# Antibody Variants Against a Pseudomonas NIPSNAP Family Protein

The target, a NIPSNAP family containing protein from Pseudomonas, has this sequence (its residues carry no prefix): MITCHVKYIVDPFQLPAFEAYSRQWIGLVTRMGGQHHGYFLPAEGANNIAYCLFSFPSLAAYEQYRRQAETDPECIAAVATATEQRFILSYERSFLKPLLG

The starting antibody Fv, with its heavy (H:) and light (L:) chains each numbered sequentially, is: VH: DVQLQESGPGLVKPSQSLSLTCSVTGYSITSGYVWSWIRQFPGNKLEWMGYISPRGKTNFNPSLKSRFSITRDTSKNQFFLKLNSVTTEDTATYYCTREELFNIAFAFWGQGTSVTVSS VL: DIQLTQTTSSLSASLGDRVTISCRASQDINGAVNWYQQKPDGTVKLLIYYASNLHSGVPSRFTASGSGRDYSLAISNLEQEDIATYFCQQYGRRSFTFGGGTKLEIK

The predicted pose of the binder on its target:
Amino acid sequence: MITCHVKYIVDPFQLPAFEAYSRQWIGLVTRMGGQHHGYFLPAEGANNIAYCLFSFPSLAAYEQYRRQAETDPECIAAVATATEQRFILSYERSFLKPLLG
Amino acid sequence: DVQLQESGPGLVKPSQSLSLTCSVTGYSITSGYVWSWIRQFPGNKLEWMGYISPRGKTNFNPSLKSRFSITRDTSKNQFFLKLNSVTTEDTATYYCTREELFNIAFAFWGQGTSVTVSS
Amino acid sequence: DIQLTQTTSSLSASLGDRVTISCRASQDINGAVNWYQQKPDGTVKLLIYYASNLHSGVPSRFTASGSGRDYSLAISNLEQEDIATYFCQQYGRRSFTFGGGTKLEIK
Repeated sequence: MITCHVKYIVDPFQLPAFEAYSRQWIGLVTRMGGQHHGYFLPAEGANNIAYCLFSFPSLAAYEQYRRQAETDPECIAAVATATEQRFILSYERSFLKPLLG
Repeated sequence: DVQLQESGPGLVKPSQSLSLTCSVTGYSITSGYVWSWIRQFPGNKLEWMGYISPRGKTNFNPSLKSRFSITRDTSKNQFFLKLNSVTTEDTATYYCTREELFNIAFAFWGQGTSVTVSS
Repeated sequence: DIQLTQTTSSLSASLGDRVTISCRASQDINGAVNWYQQKPDGTVKLLIYYASNLHSGVPSRFTASGSGRDYSLAISNLEQEDIATYFCQQYGRRSFTFGGGTKLEIK
């Protein structure tokens, strides 16, 4: 089991657009075999940082998901919308071993 | 690997239009990335000129006003600049670039093409 | 427009030294700063994105930091290949501007 952690820097004036994108990706990751643990949006403190976490059985499974997403029409449209609206200003991806109890 | 290469005339007369081509290999220009033109004046000053999005939406540096446009030919995997009514102040090295996905940074640059505006 | 000022236009140092290049924005840009290296032949490479993140393939002797209006790039253990001009670039608003550059020479 491998967990992908993503830290987003978002445009705080476009949080509703980021929320719509996030809801879309919860479904897309799940459909492609991942377990999505959710998005975590600004609440108190910084108004421009968000996180998400999702897991796959292995890095090989994650790599297969990436290849599927490159040709999936819904994934392509979601990415194009995000790059055109620029509500994501930066992101950083890390792969972690889960330690759950 | 993505590669970008600028081409076009090295010399343009004042009041004419400058047209340059960026030829892209390794990735489709419609594949979710943003593609830009950046120029460097004598004395090293860099200026972002504008970009074209995966679905063809453009955004331009206001300093260029209405003189500047970006177009593309997706069948040739090329995008273009056109700069009208050039003056000697448009003499520069012109670069085409691609941003990284979701990191708003110019991660890939062409080699640059030198353009002189002179009578 | 947000202006970026690199007050040092030229810098001379010895192999093995540590140098710091400064970049100051005319207003708060919340870490939306990138750093580029331009070699003498004109080739440009991204070094740092979003104030402090090292771009893939860039040596770890490059580091960067800053917040608000003030940002810096540090190069430790200077090597001959580090002869270049270094530019900061901001995207804190929906336009992009570059600093004037800092030329690094090795004596």

All structures and shifts in binding described here are computational predictions rather than experimental observations.

## H:p.Val34Glu

With H:p.Val34Glu in CDR-H1, predicted affinity decreases sharply from that of the starting design. The original valine only grazes Thr83 and Arg86, and the variant cannot be placed reliably on the target. A longer, charged side chain may be hard to accommodate here, even with an arginine nearby.

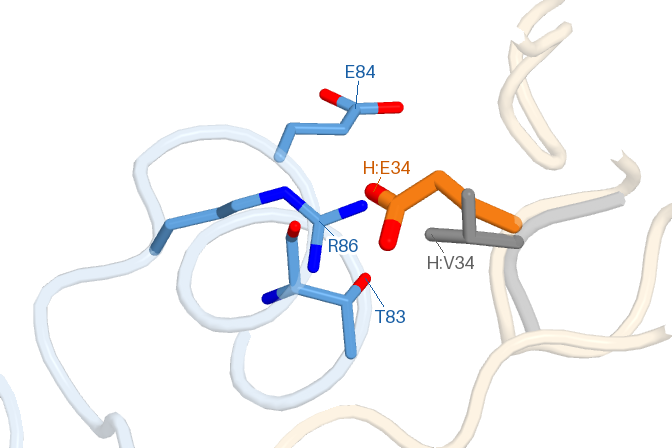
H:p.Val34Glu laid onto the earlier design's pose near Thr83, Glu84 and Arg86, with the old side chain gray, the new one orange and target residues blue. Throughout, dashed lines are the polar contacts of just the one model drawn; a bond that most other predictions lack is treated as absent in the text.

## H:p.Val34Trp

Predicted affinity also decreases sharply with H:p.Val34Trp. Again no dependable binding arrangement emerges to replace valine's marginal contact with Thr83 and Arg86. Glutamate and tryptophan differ in chemistry but are both larger than valine, which suggests that space is limited. The starting design remains the current lead.

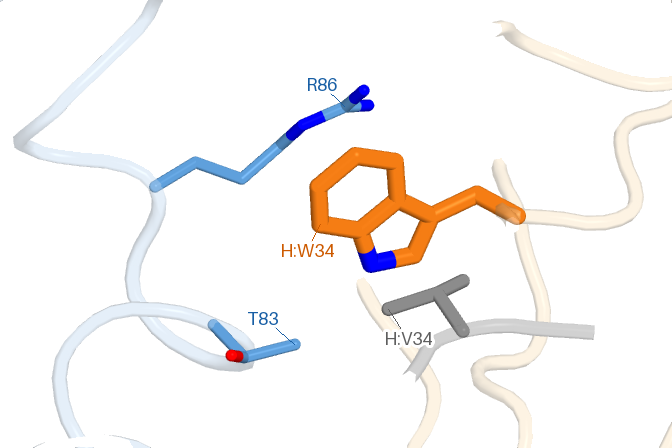
H:p.Val34Trp beside the target's Thr83 and Arg86.

## H:p.Gly32Asp

The CDR-H1 change H:p.Gly32Asp brings a large decrease in predicted affinity and is dropped. Glycine hydrogen-bonds to Thr83 through its backbone, whereas the aspartate variant has no trustworthy modelled complex. One plausible cost is placing a carboxylate, which needs water or polar partners, near the hydrophobic Val79.

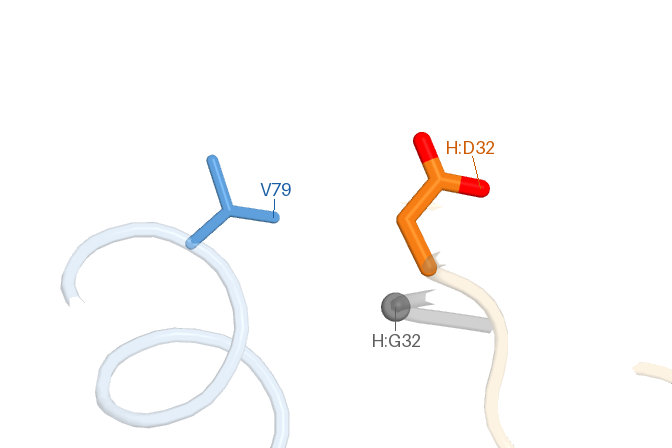
H:p.Gly32Asp near the target's Val79.

## H:p.Gly32Val

Predicted affinity increases with H:p.Gly32Val, and this variant becomes the current lead. Valine keeps the backbone hydrogen bond to Thr83 and adds nonpolar contact with Ile76 and Val79 on the target helix. H:Arg55 also gains a hydrogen bond to the Ala77 backbone. Read alongside aspartate, the result implies that there is room for a small side chain, provided it suits the hydrophobic surface.

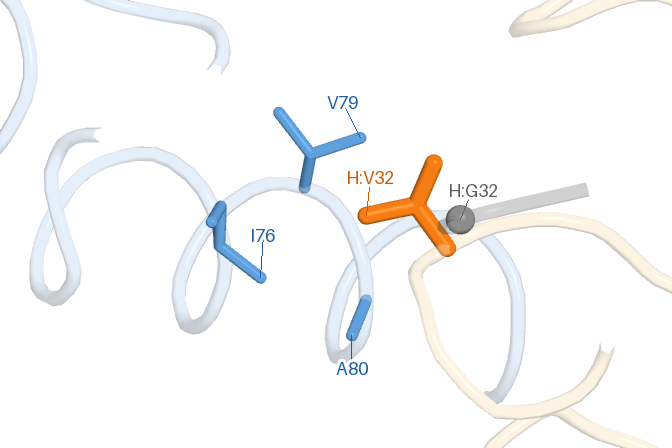
H:p.Gly32Val with the target's Ile76, Val79 and Ala80.

## H:p.Pro54Tyr

Introducing H:p.Pro54Tyr into CDR-H2 decreases predicted affinity steeply relative to the current lead. Proline rests against Glu84, but with tyrosine the binding geometry is uncertain. The large ring may crowd the helix, or the loop may depend on proline's rigidity; this variant cannot separate the two.

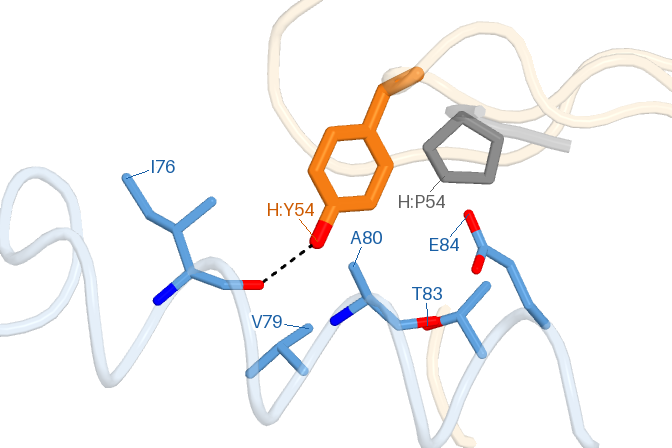
H:p.Pro54Tyr facing the target's Ile76, Val79, Ala80, Thr83 and Glu84.

## L:p.Tyr49Val

The framework change L:p.Tyr49Val leaves predicted affinity essentially unchanged and is not kept. Tyrosine lightly brushes the target's Ser90 and Tyr91, and valine only Ser90. Elsewhere, H:Asn103 gains contact with Tyr91 while H:Phe102 loses Thr83. The ring appears to contribute little in this background.

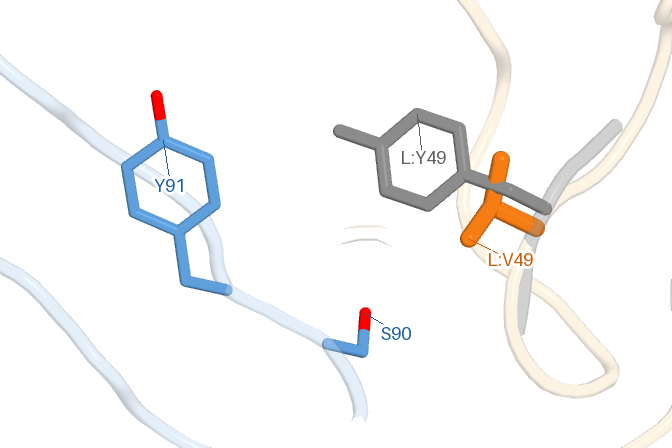
L:p.Tyr49Val near the target's Ser90 and Tyr91.

## H:p.Tyr51Phe

Predicted affinity decreases when CDR-H2 receives H:p.Tyr51Phe, so tyrosine stays. Both rings lie against Arg86, but phenylalanine lacks the hydroxyl that hydrogen-bonds to it. H:Arg55 also loses its bond to Ala77 and its side-chain packing with Glu84. New contacts from H:Lys57 to Glu84 and from L:Phe96 to Arg86 evidently do not compensate.

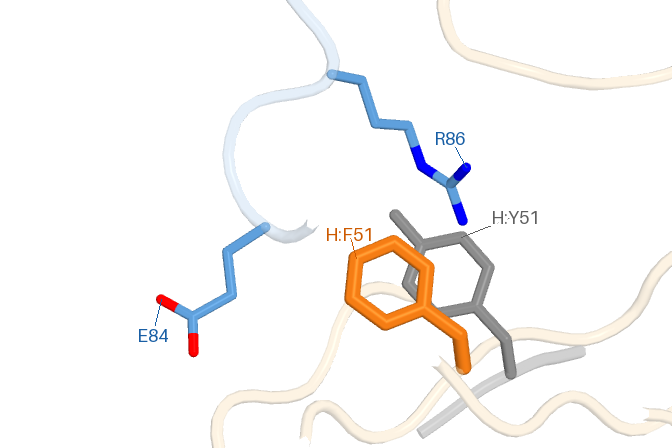
H:p.Tyr51Phe with the target's Glu84 and Arg86.

## H:p.Phe102Ser

H:p.Phe102Ser, in CDR-H3, decreases predicted affinity and is set aside. Phenylalanine nestles among Val79, Ala82, Thr83, Ile88 and Tyr91 while pairing its backbone with that of Ser90. Serine makes backbone hydrogen bonds with Ser90 and Tyr91, but retains side-chain packing only with Tyr91. H:Tyr51 and H:Arg55 lose contacts too. The likely penalty is an emptied hydrophobic pocket between helix and strand, for which hydrogen bonds are a poor substitute.

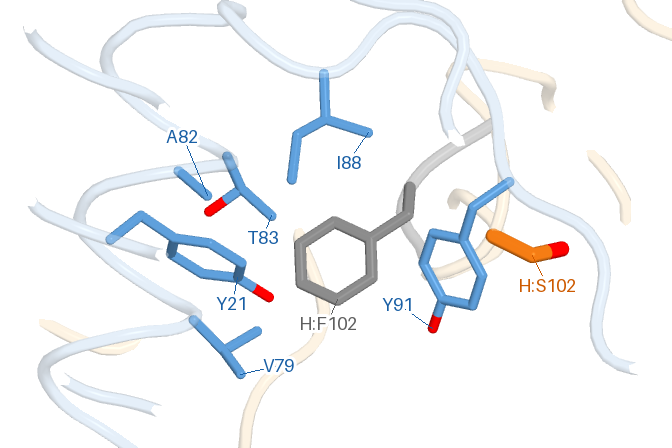
H:p.Phe102Ser among the target's Tyr21, Val79, Ala82, Thr83, Ile88 and Tyr91.

## H:p.Asn103Gln

Predicted affinity holds steady with the CDR-H3 change H:p.Asn103Gln, which is not adopted. Like asparagine, glutamine hydrogen-bonds to Ser90 and the Tyr91 backbone, and it additionally leans against Tyr91. A longer amide seems to do much the same job as the shorter one.

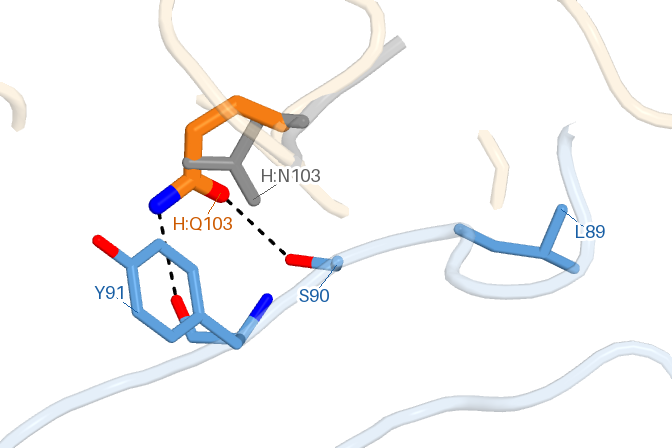
H:p.Asn103Gln along the target's Leu89, Ser90 and Tyr91.

## H:p.Asn103Arg

H:p.Asn103Arg increases predicted affinity and joins H:Val32 in the current lead. Arginine gives up the Ser90 hydrogen bond, keeps the one to the Tyr91 backbone, lies along Tyr91 and forms a salt bridge with Glu92. L:Tyr49 now also touches and hydrogen-bonds to Glu92, while H:Phe102 loses Thr83. Since glutamine contacted Tyr91 without benefit, the gain probably comes from engaging Glu92, which arginine's reach and positive charge suit.

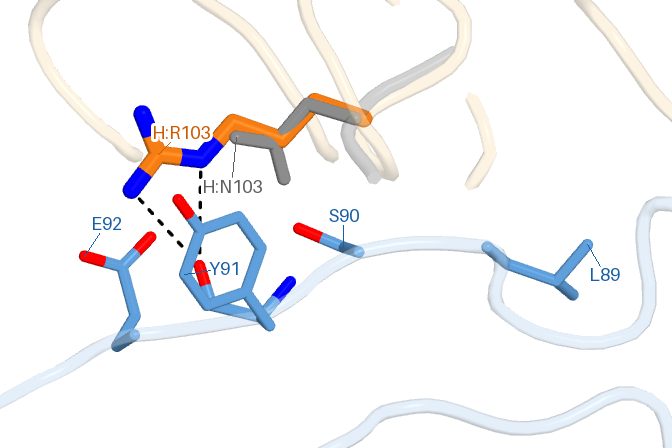
H:p.Asn103Arg along the target's Leu89, Ser90, Tyr91 and Glu92.

## H:p.Arg55Tyr

No appreciable shift in predicted affinity follows H:p.Arg55Tyr in CDR-H2, and arginine is retained. Tyrosine preserves the hydrogen bonds to the Ala77 backbone, Thr81 and Glu84, and extends the packing from Glu84 to Ala80 and Thr81. H:Val32 gains Ala80, and H:Pro54 gains Thr83 as H:Val34 loses it. Positive charge thus appears dispensable here when the hydrogen bonding is maintained.

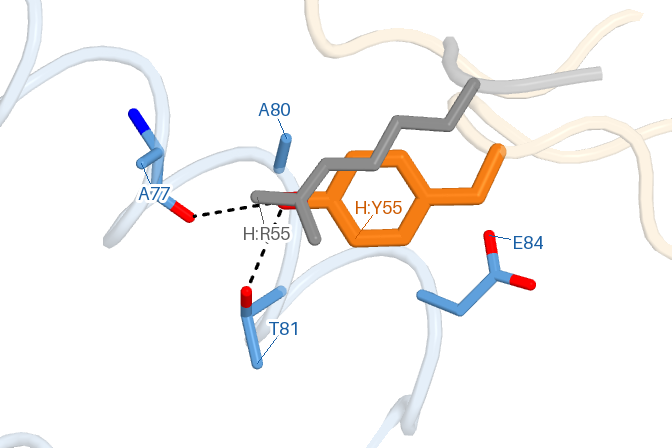
H:p.Arg55Tyr with the target's Ala77, Ala80, Thr81 and Glu84.

## H:p.Tyr51Phe with H:Arg103 present

In the current lead, which now carries H:Arg103, H:p.Tyr51Phe decreases predicted affinity sharply. Phenylalanine touches Glu84 and Arg86 but again cannot hydrogen-bond to the arginine. H:Val32 loses its backbone bond to Thr83, and H:Arg55 its bonds to Ala77 and Glu84. The decrease comes despite a new salt bridge between H:Arg55 and Glu84, and added contacts from H:Arg55 to Ala80 and H:Lys57 to Glu84. Both phenylalanine variants disturb neighboring interactions, so the hydroxyl may help position the heavy chain against the helix.

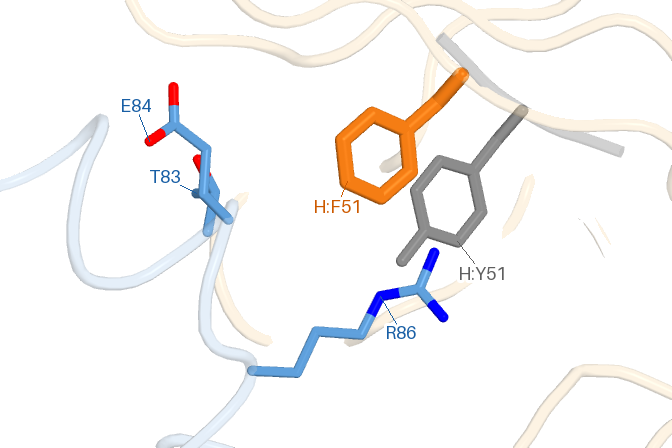
H:p.Tyr51Phe with the target's Thr83, Glu84 and Arg86.

## L:p.Ala32Leu

An increase in predicted affinity accompanies L:p.Ala32Leu in CDR-L1, making this variant the current lead. Alanine has no consistent contact with the target, whereas leucine reaches Leu89, which H:Ile104 and L:Tyr91 already touch. Covering more of this hydrophobic strand residue, with no interaction lost elsewhere, is the simplest explanation.

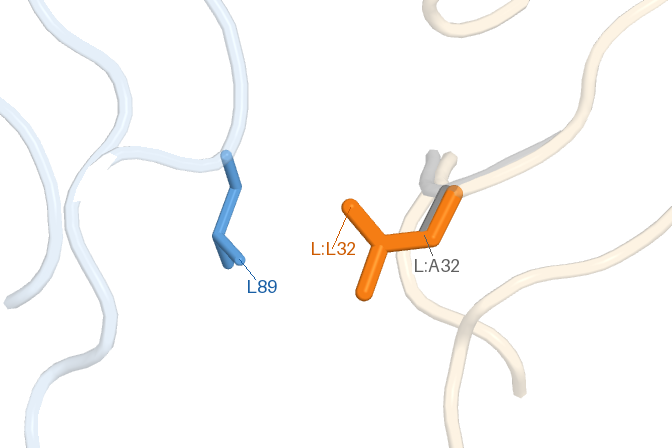
L:p.Ala32Leu beside the target's Leu89.

## H:p.Ser53His

With H:p.Ser53His in CDR-H2, predicted affinity stays about level, and serine is kept. Histidine remains against Glu84 but lacks serine's hydrogen bond to it. H:Arg55 gains contact with Ala80, while H:Pro54 loses Glu84. The hydrogen bond may be worth little, or the rearranged packing may offset its loss.

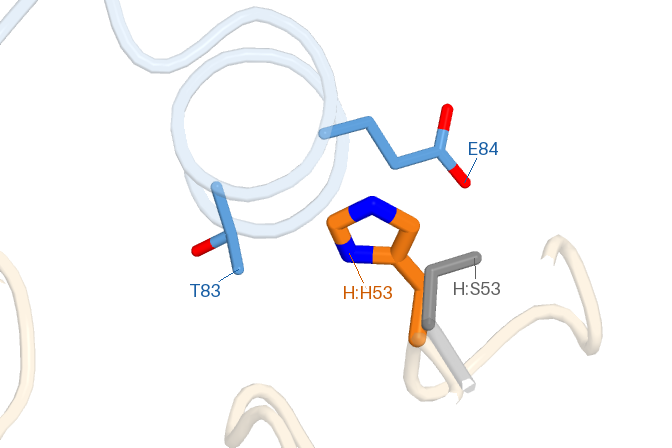
H:p.Ser53His near the target's Thr83 and Glu84.

## L:p.Asn30Tyr

L:p.Asn30Tyr, in CDR-L1, makes no real difference to predicted affinity and is not carried forward. Asparagine only skims the target's Asn48 loop residue, and tyrosine finds no stable partner. The position seems too peripheral for the added aromatic surface to matter.

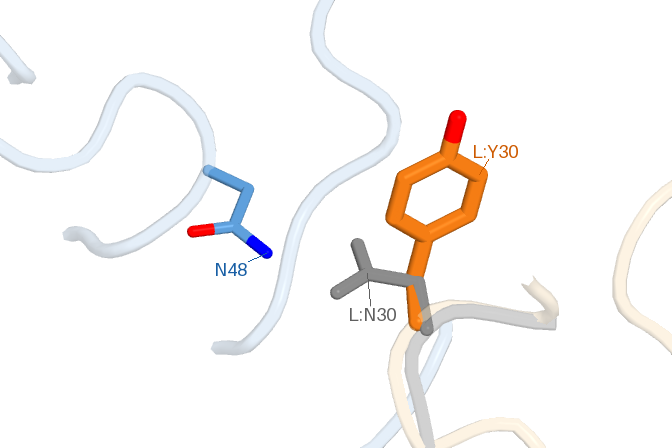
L:p.Asn30Tyr near the target's Asn48.

## L:p.Phe96Tyr

Predicted affinity is much the same after L:p.Phe96Tyr in CDR-L3, so the current lead stands. A faint contact with Arg86 becomes a hydrogen bond. Arg86 already has polar partners in H:Glu99 and H:Tyr51, and another bond may merely repay the cost of removing the hydroxyl from water.

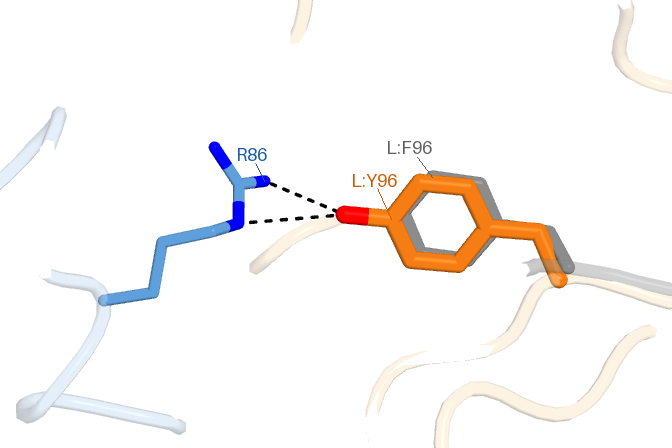
L:p.Phe96Tyr beside the target's Arg86.

## H:p.Arg55Tyr with L:Leu32 present

Made in the current lead containing L:Leu32, H:p.Arg55Tyr again leaves predicted affinity roughly unchanged and is not adopted. Tyrosine keeps the hydrogen bonds to Thr81 and Glu84 and lies across Ala80, Thr81 and Glu84, but this time loses the bond to Ala77. H:Val32 gains Ala80, while H:Val34 loses Thr83 and H:Pro54 loses Glu84. Broader packing may balance these losses. The hydrogen bond from H:Tyr51 to Arg86 also disappears, so that bond alone is unlikely to explain the phenylalanine results.

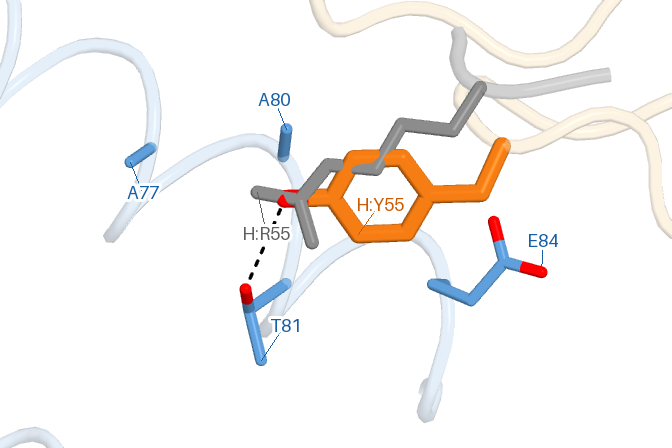
H:p.Arg55Tyr alongside the target's Ala77, Ala80, Thr81 and Glu84.

## The resulting design

The best design overall combines H:p.Gly32Val, H:p.Asn103Arg and L:p.Ala32Leu. Its predicted affinity increases greatly over that of the starting antibody, and its interface is modelled with confidence.

Its sequence is: VH: DVQLQESGPGLVKPSQSLSLTCSVTGYSITSVYVWSWIRQFPGNKLEWMGYISPRGKTNFNPSLKSRFSITRDTSKNQFFLKLNSVTTEDTATYYCTREELFRIAFAFWGQGTSVTVSS VL: DIQLTQTTSSLSASLGDRVTISCRASQDINGLVNWYQQKPDGTVKLLIYYASNLHSGVPSRFTASGSGRDYSLAISNLEQEDIATYFCQQYGRRSFTFGGGTKLEIK

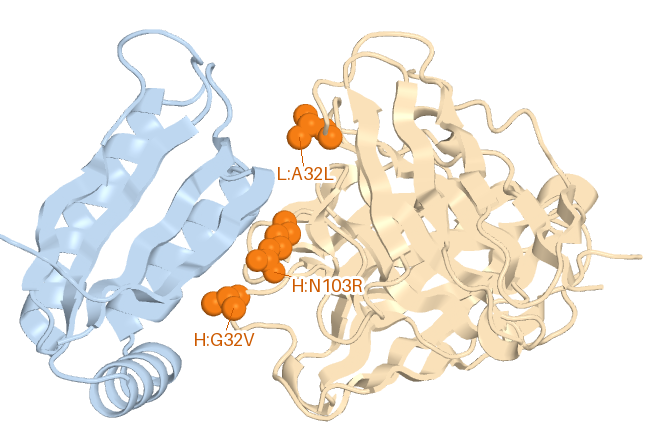
The whole final complex, with the target pale blue, the binder pale orange and side chains that differ from the start as orange spheres.

## What the target asks of a binder

The predictions favor a binder that spans the helix from Ile76 to Glu84, the Arg86 loop and the strand from Leu89 to Glu92. Hydrophobic surfaces call for nonpolar partners: a large one such as H:Phe102 between helix and strand, a small one such as H:Val32 against Ile76 and Val79, and L:Leu32 over Leu89. Glu92 favors a long, positive side chain at H:103, and Arg86 is best served by retaining tyrosine at H:51. H:55 accepts arginine or tyrosine, both able to hydrogen-bond with Thr81. H:Glu99, H:Leu101, H:Ile104, L:Tyr50 and L:Tyr91 also form part of the modelled interface, although their importance is untested.

The predictions argue against larger residues at H:34, a bulky ring in place of H:Pro54, negative charge at H:32, removing the H:Tyr51 hydroxyl and shrinking H:Phe102 to a polar residue. Peripheral bulk and extra bonds to already engaged residues offer little. The gains in predicted affinity come from side chains that reach available target surface with matching chemistry while leaving the main contacts in place.